User: The surface this antibody Fv covers on a bacteriocin-protection protein from Kocuria includes a basic loop and a neighboring stretch of helix and loop.

Target: MSGTPQTTTPAPGSAPSAAASSPEQAPALPGGVVHELPADLAEALLAEPETAELWRGLTPLGRNEFVCWVEDAKKPETRARRIRRTGEEMHEGKRRPCCWPGCEHRERTGR

Starting binder: VH: QVQLVQSGAEVKKPGASVKVSCKAFGYTDTGNFRHWVRQAPGQGLEWVGWIFRATGATNYAQKFQGRVTMTRDTSISTAYMELSRLRSDDTAVYYCARENNFNEGLEIWGQGTMVTVSS VL: DIQMTQSPSSVSASVGDRVTIACRASESISYDLNWYQQRPGKAPQLLIYAASILESGVPSRFSGSGSGTDFTLTINSLQPEDFATYYCQQNYYLSVTFGGGTKLEIK

The predicted pose of the binder on its target:
């Protein structure tokens, strides 16, 4: 199901890096500890190679916190802002989303 | 048990370069970050930078920008730090350390490499 | 760079004492603070990560607390092997910063 008013088949957002013309085919972007990387966030990260590399440079915990933060948004505009902020905060040198208290979906370690 | 074993002590003159190696034993080298941290005699710990092993991406402390290069050879589980244009205040023990993939603590440290810079 | 300020720079204490060491970040780092112990002539060892979680094998007399900008390491009932230098370190940013260290000496 295409899900949009566009006349094309479902958006090609899934795995655009896997379909890229790169001779070695860049691997798909990794997710977090308990959260898989959602397609809309993956597309935003892949739009700029430098941002994709910053994402690959996070730990599984760091990626998990950003994904959980993005998915916690209740409104579409909040989700879109958090997706944009994910890239921006990584370029600011952060390993975690600002002011996020932490993912509640992963097992606590040592607490 | 995982071990990080560093190359031996070095004595250098000002203006020279030094390259320190850090070889990992007892695991597949799938860890993400290798850090370099130095300690001048009688002083505290100073972060030099890290290399992200999977891609070779690096991040250096501002004071070392332009003088440090970190590389790795994954086929022999070895990371390297090269510091150029040495001066006497670069005299320190240089440690490599492995970051835990989950909690990001520096869980495993090499034994340290003393680098002495003197005329 | 984030500044990490430790206090005191040194402390003298006796076996059996309780000691508290402070670490302050120049801006919020959430809970992303680690503590290390370094004995003379040895490499540092991870004690605590995420402000309060003990690394495997670390005795329960060590504890950490805090979030945001203010953090503490507490050692209850000091043992002879605890006389060492302690460092805090933030990992909130990709660029890591250590505190200046606190030397714990026997009195």
């Amino acid at each position: 199901m295409s899900g949009t008013p566009q006349t094309t088949t479902p958006a090609p957002g899934s795995a655009p890096s896997a379909a890229a013309s790169s001779p070695e085919q860049a691997p798909a972007l990794p997710g977090g500890v308990v959260h898989e990387l959602p397609a809309d966030l993956a597309e935003a990260l892949l739009a700029e190679p430098e941002t994709a590399e910053l994402w690959r440079g996070l730990t599984p915990l760091g990626r998990n916190e950003f994904v959980c933060w993005v998915e916690d948004a209740k409104k579409p505009e909040t989700r879109a802002r958090r997706i944009r902020r994910t890239g921006e905060e990584m370029h600011e040198g952060k390993r975690r989303p600002c002011c996020w208290p932490g993912c509640e979906h992963r097992e606590r370690t040592g607490r | 048990q995982v071990q990080l074993v560093q190359s031996g002590a070095e004595v250098k003159k000002p203006g020279a370069s030094v390259k320190v190696s850090c070889k990992a034993f007892g695991y597949t080298d799938t860890g993400n970050f290798r850090h370099w941290v130095r300690q001048a005699p009688g002083q505290g710990l100073e972060w030099v930078g890290w290399i992200f092993r999977a891609t070779g991406a690096t991040n250096y402390a501002q004071k070392f920008q332009g003088r440090v290069t970190m590389t790795r050879d994954t086929s022999i589980s070895t990371a390297y730090m090269e510091l150029s244009r040495l001066r006497s205040d670069d005299t320190a023990v240089y440690y490599c350390a492995r970051e835990n993939n989950f909690n990001e603590g520096l869980e495993i440290w090499g034994q340290g490499t003393m680098v002495t810079v003197s005329s | 760079d984030i500044q990490m300020t430790q206090s005191p720079s040194s402390v003298s204490a006796s076996v059996g004492d309780r000691v508290t060491i402070a670490c302050r970040a120049s801006e919020s780092i959430s809970y992303d603070l680690n503590w290390y112990q370094q004995r003379p002539g040895k490499a540092p060892q991870l004690l605590i990560y995420a402000a309060s979680i003990l690394e495997s094998g670390v005795p329960s007399r060590f504890s950490g607390s805090g979030s945001g900008t203010d953090f503490t390491l507490t050692i209850n009932s000091l043992q002879p092997e605890d006389f060492a230098t302690y460092y805090c370190q933030q990992n909130y940013y990709l660029s890591v910063t250590f505190g200046g260290g606190t030397k714990l000496e026997i009195k």

How do they meet?

Model: All structures and binding outcomes here are computed predictions, not measurements. H: and L: mark the binder's heavy and light chains, target residues have no prefix, and numbering is sequential along each chain.

H:Glu99, H:Glu104 and L:Asp32 form salt bridges with the target's Arg95–Arg96 pair, while CDR-L3 lies along Gly93 to Arg96. H:Phe33, H:Phe52 and H:Phe102 rest against Thr59, Gly57 and Val33, respectively. Each trial is compared with the parent sequence, meaning the best design so far.

User: Does L:p.Ser52Trp improve binding, or is it a liability?

Model: It's a predicted liability. L:Ser52 in CDR-L2 has no steady target contact, and the tryptophan variant cannot be placed reliably. The ring may be too bulky here, but the contacts don't establish a cause.

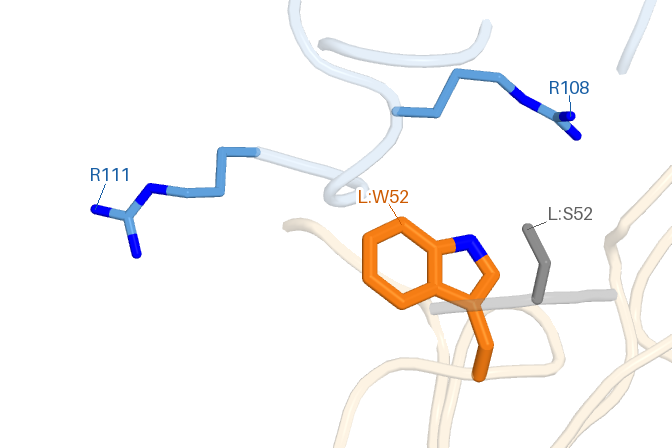
L:p.Ser52Trp, with the old side chain gray, the new one orange, and target Arg108 and Arg111 blue. The close-ups each come from a single predicted structure, whose polar contacts are dashed; a bond that most other predictions lack is treated as absent in the text.

User: Is binding lost with H:p.Asn101Asp + H:p.Phe102Leu?

Model: No, a large gain is predicted, and this becomes the parent sequence. In CDR-H3, H:Asp101 settles against Pro60, where asparagine only grazes Thr59 and Pro60. H:Leu102 keeps the Val33 contact and adds Gly110. The binder shifts, and H:Glu104 now also meets Leu61. The loop seems to fit more closely, though neither change can be credited alone.

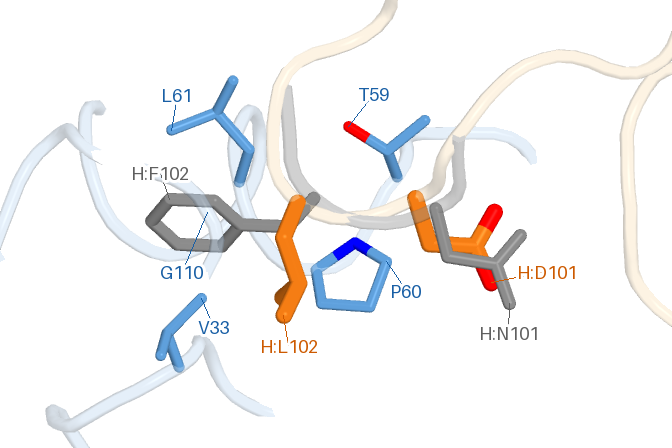
H:p.Asn101Asp + H:p.Phe102Leu near target Val33, Pro60, Leu61 and Gly110, with the old binder laid onto the new pose.

User: If H:p.Phe52Glu + H:p.Leu102Phe were made, would binding suffer?

Model: Yes, predicted binding would suffer badly. The parent sequence sets H:Phe52 of CDR-H2 against Gly57, and H:Leu102 against Val33 and Gly110, whereas the variant finds no dependable position. Burying a charge against glycine could be costly, but the restored phenylalanine may contribute too.

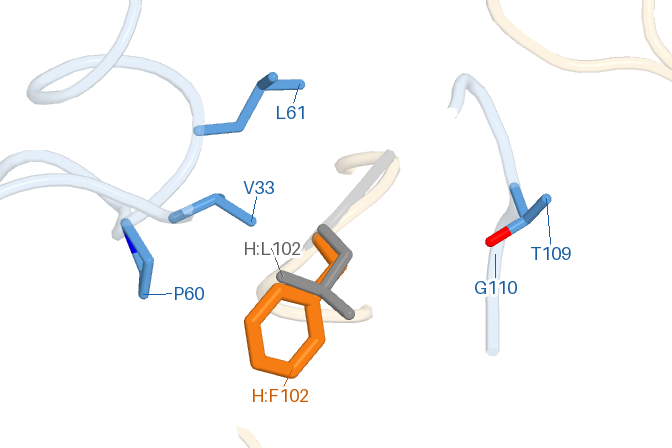
H:p.Leu102Phe near target Val33, Pro60 and Gly110.

User: My colleague thinks H:p.Leu102Tyr binds more poorly than the parent sequence. Is that true?

Model: No, modelled binding is comparable, and leucine stays. Tyrosine keeps the Val33 and Gly110 contacts and also reaches Pro60 and Arg111. There appears to be room for a ring, but touching more surface brings no clear benefit.

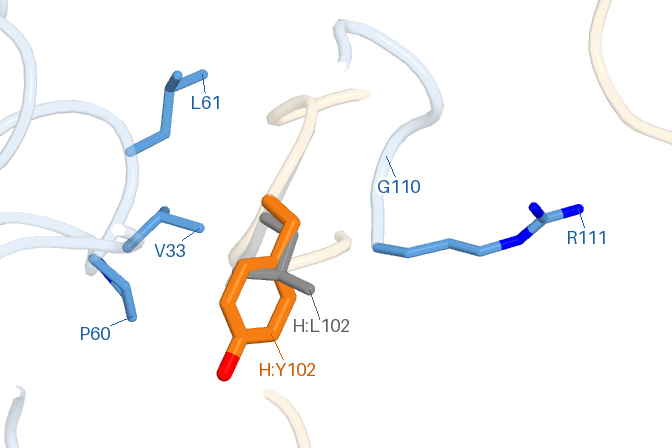
H:p.Leu102Tyr with target Val33, Pro60, Gly110 and Arg111.

User: Does L:p.Tyr93Leu help, or is it a liability?

Model: It's predicted to be a serious liability. L:Tyr93 in CDR-L3 lies against Gly93 and Lys94, and with leucine the binder's placement becomes uncertain. A flat ring probably covers that backbone and the lysine's long side chain better than a branched group does.

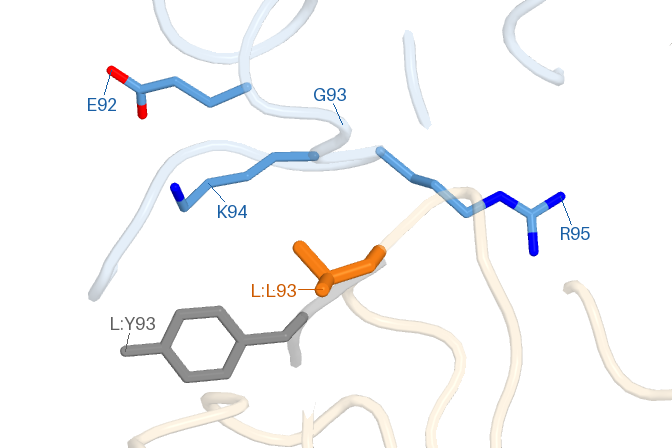
L:p.Tyr93Leu beside target Gly93, Lys94 and Arg95.

User: Is binding lost with H:p.Phe52Asp + L:p.Ile53Asp?

Model: Yes, computed binding declines sharply. In the parent sequence, H:Phe52 touches Gly57 and L:Ile53 of CDR-L2 touches Arg108. With two aspartates, no convincing complex emerges. Although an acid might pair with arginine, both changes remove nonpolar surface, and either could be responsible.

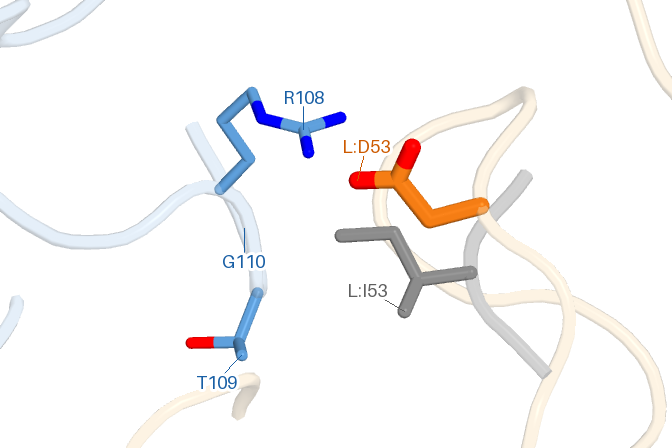
L:p.Ile53Asp near target Arg108, Thr109 and Gly110.

User: Would binding suffer with H:p.Thr55His?

Model: Yes, it is expected to suffer. H:Thr55 in CDR-H2 makes no consistent contact, while histidine reaches Arg56. That added contact doesn't explain the decline.

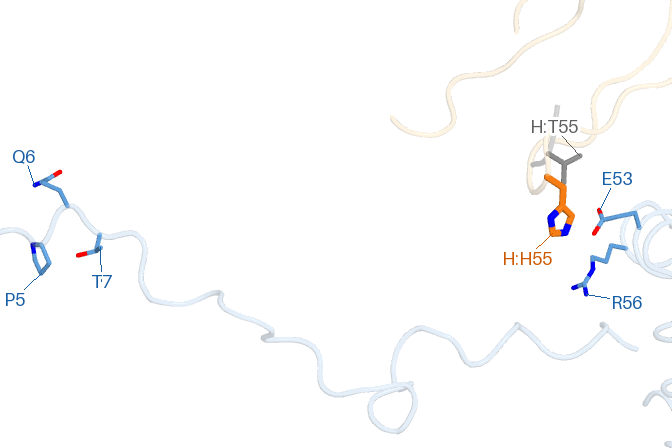
H:p.Thr55His with target Gln6, Glu53 and Arg56.

User: Is my colleague right that H:p.Thr55Asp + H:p.Ala57Thr weakens binding?

Model: Yes, the prediction is much weaker binding. Neither original CDR-H2 residue steadily touches the target, yet the variant has no reliable bound arrangement. The added charge or branching might disturb the loop, but this trial cannot separate them.

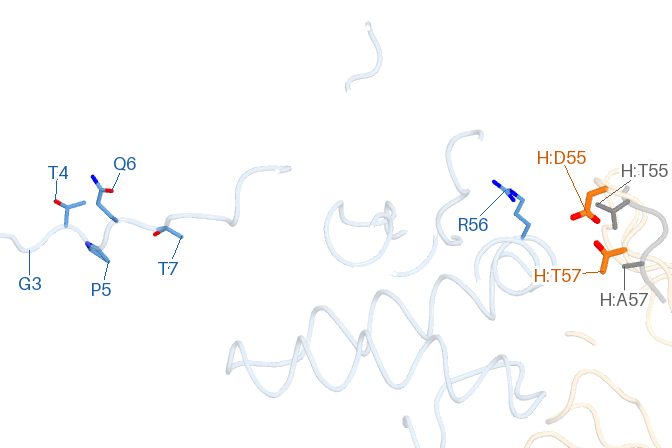
H:p.Thr55Asp + H:p.Ala57Thr near target Pro5, Gln6 and Arg56.

User: Is H:p.Phe52Leu an improvement or a liability?

Model: It improves predicted binding and joins the parent sequence. Leucine sits against Gly57 as phenylalanine does, while the binder shifts and L:Tyr49 loses contact with Thr109. A smaller hydrophobic side chain may let the binder settle better while still covering the glycine.

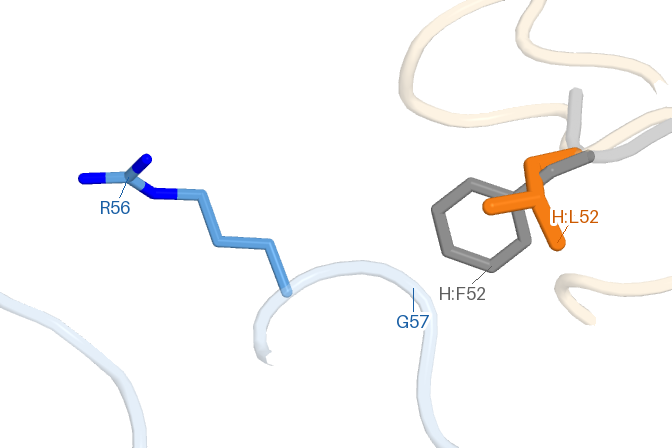
H:p.Phe52Leu beside target Arg56 and Gly57.

User: Is any binding lost with H:p.Gly31Asp?

Model: Yes, modelled binding declines. The binder moves, but neither residue at this CDR-H1 position holds a target contact, so the cause is unclear. The loop may rely on glycine's backbone freedom.

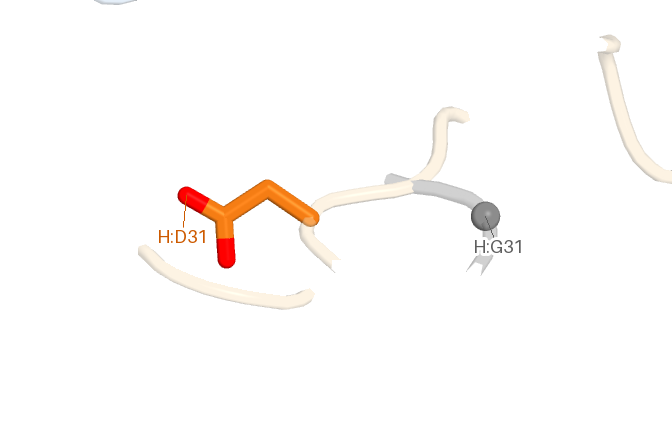
H:p.Gly31Asp, with the old binder laid onto the new pose and no target residue close enough to draw.

User: If H:p.Asp101Glu + L:p.Asn91Ser were made, would binding suffer?

Model: Yes, a large loss is predicted. Glutamate retains aspartate's contact with Pro60. In CDR-L3, L:Asn91 brushes Arg95 and Arg96, while serine brushes only Arg95. The binder repositions, bringing L:Tyr31 against Arg108 and L:Tyr49 against Thr109. The longer acid or the shorter serine may upset the central fit in a way these new contacts cannot offset.

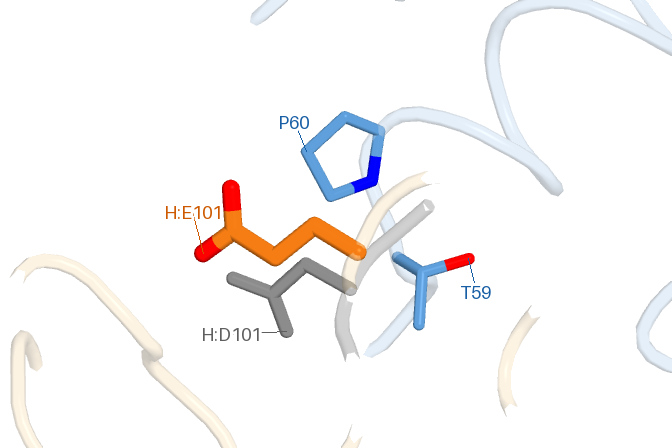
H:p.Asp101Glu beside target Thr59 and Pro60.

User: My colleague expects poorer binding from H:p.Glu104Tyr. Do you agree?

Model: Yes, computed binding is far poorer. H:Glu104 in CDR-H3 hydrogen-bonds to Thr59, lies against Thr59, Leu61 and Arg95, and forms salt bridges with Arg95 and Arg96. The tyrosine variant has no well-defined placement. A bulky neutral ring cannot replace those salt bridges, which likely anchor the binder.

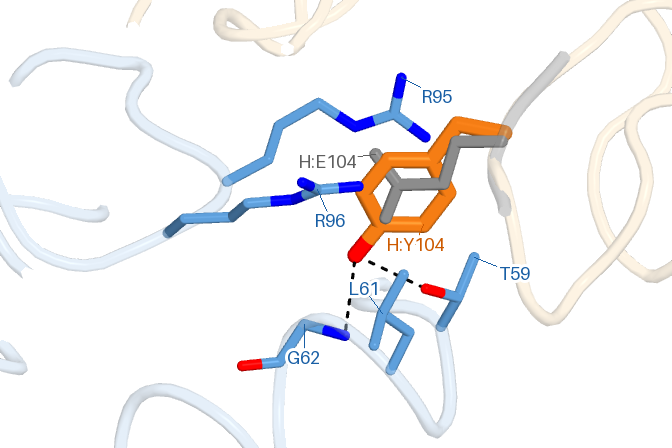
H:p.Glu104Tyr among target Thr59, Leu61, Arg95 and Arg96.

User: Does L:p.Ile53Val improve binding or harm it?

Model: Neither; it's predicted to be neutral, so isoleucine stays. In the current parent sequence, L:Ile53 only skims Arg108 and Arg111. Valine skims just Arg111, with a shift in pose. Such light contact probably makes one carbon dispensable.

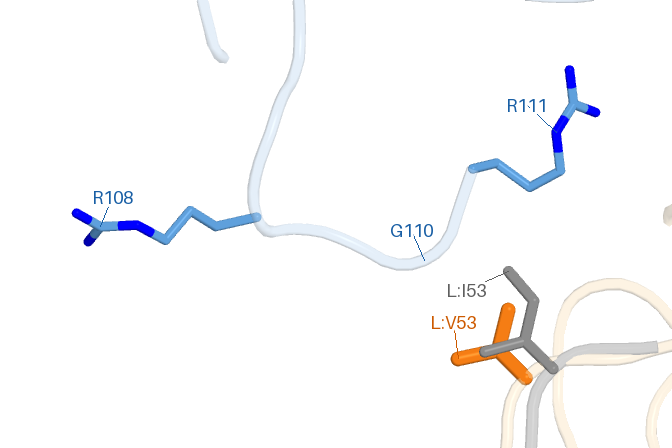
L:p.Ile53Val near target Arg108, Gly110 and Arg111.

User: Is binding lost with H:p.Leu52Ser?

Model: Yes, predicted binding falls steeply. Leucine covers Gly57, whereas small, polar serine leaves the binder without a trustworthy pose. This suggests a need for hydrophobic bulk, consistent with the two paired trials that put an acid here.

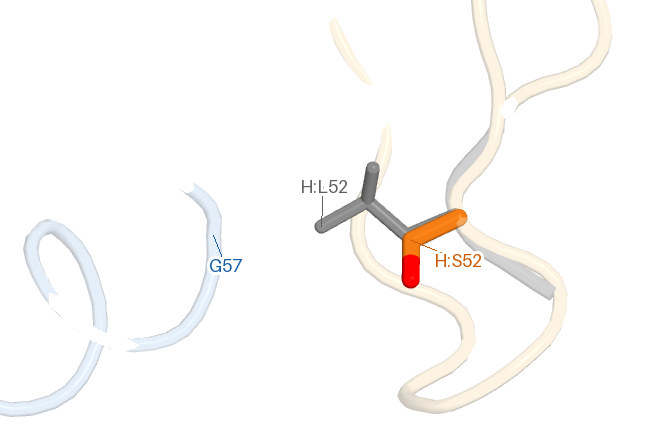
H:p.Leu52Ser beside target Gly57, with the variant laid onto the earlier design's pose.

User: Would binding suffer if H:p.Phe33Tyr were made?

Model: No, predicted binding would improve, and the change is kept. In CDR-H1, tyrosine preserves phenylalanine's contact with Thr59 and, as the binder shifts, also rests on Gly57 and hydrogen-bonds to its backbone. The added hydroxyl plausibly explains the gain, since glycine leaves its backbone accessible.

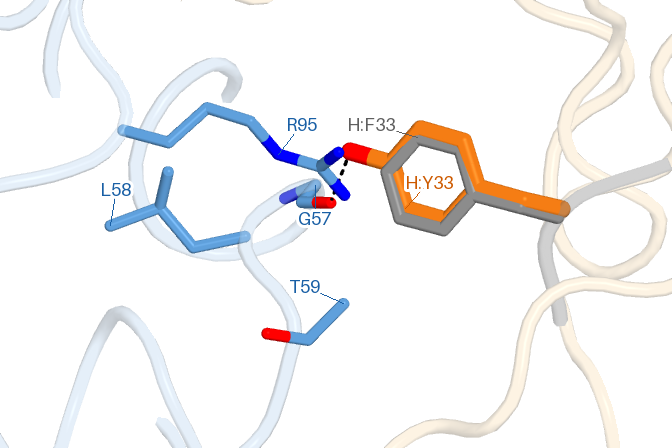
H:p.Phe33Tyr with target Gly57, Leu58, Thr59 and Arg95.

User: Which design is best overall?

Model: The one carrying H:p.Phe33Tyr + H:p.Phe52Leu + H:p.Asn101Asp + H:p.Phe102Leu. It is predicted to bind far better than the starting design, with a confidently modelled interface.

Final binder: VH: QVQLVQSGAEVKKPGASVKVSCKAFGYTDTGNYRHWVRQAPGQGLEWVGWILRATGATNYAQKFQGRVTMTRDTSISTAYMELSRLRSDDTAVYYCARENDLNEGLEIWGQGTMVTVSS VL: DIQMTQSPSSVSASVGDRVTIACRASESISYDLNWYQQRPGKAPQLLIYAASILESGVPSRFSGSGSGTDFTLTINSLQPEDFATYYCQQNYYLSVTFGGGTKLEIK

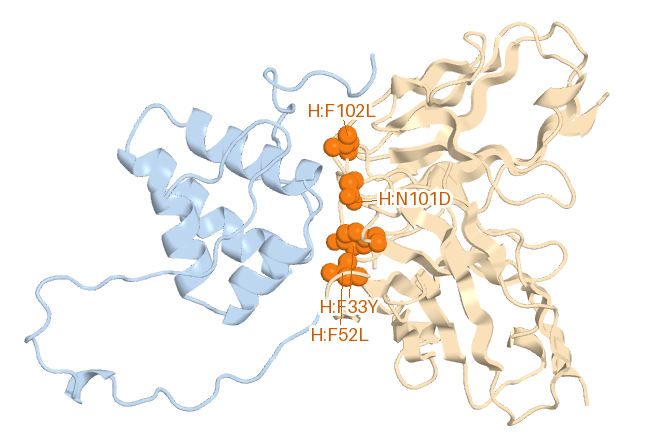
The final complex, with the target pale blue, the binder pale orange, and side chains that differ from the start as orange spheres.

User: What does this target want from a binder?

Model: The predictions favor acids facing Arg95 and Arg96, notably H:Glu104. H:Glu99 and L:Asp32 also form salt bridges there, though no trial tests them. Along the same target loop, L:Tyr92 and L:Leu94 make backbone hydrogen bonds, and aromatic L:Tyr93 is preferred to leucine against Lys94.

Across Gly57 to Leu61, the predictions favor a hydrogen-bonding ring at H:Tyr33 and a medium-sized hydrophobic residue at H:Leu52. H:Asp101 on Pro60 and H:Leu102 on Val33 are favored as a pair, with tyrosine an acceptable substitute for that leucine.

They argue against trading H:Glu104 for a neutral ring, making H:Leu52 small or polar, and enlarging the peripheral H:Gly31, H:Thr55 or L:Ser52. Extra contacts at the rim are not enough to improve predicted binding.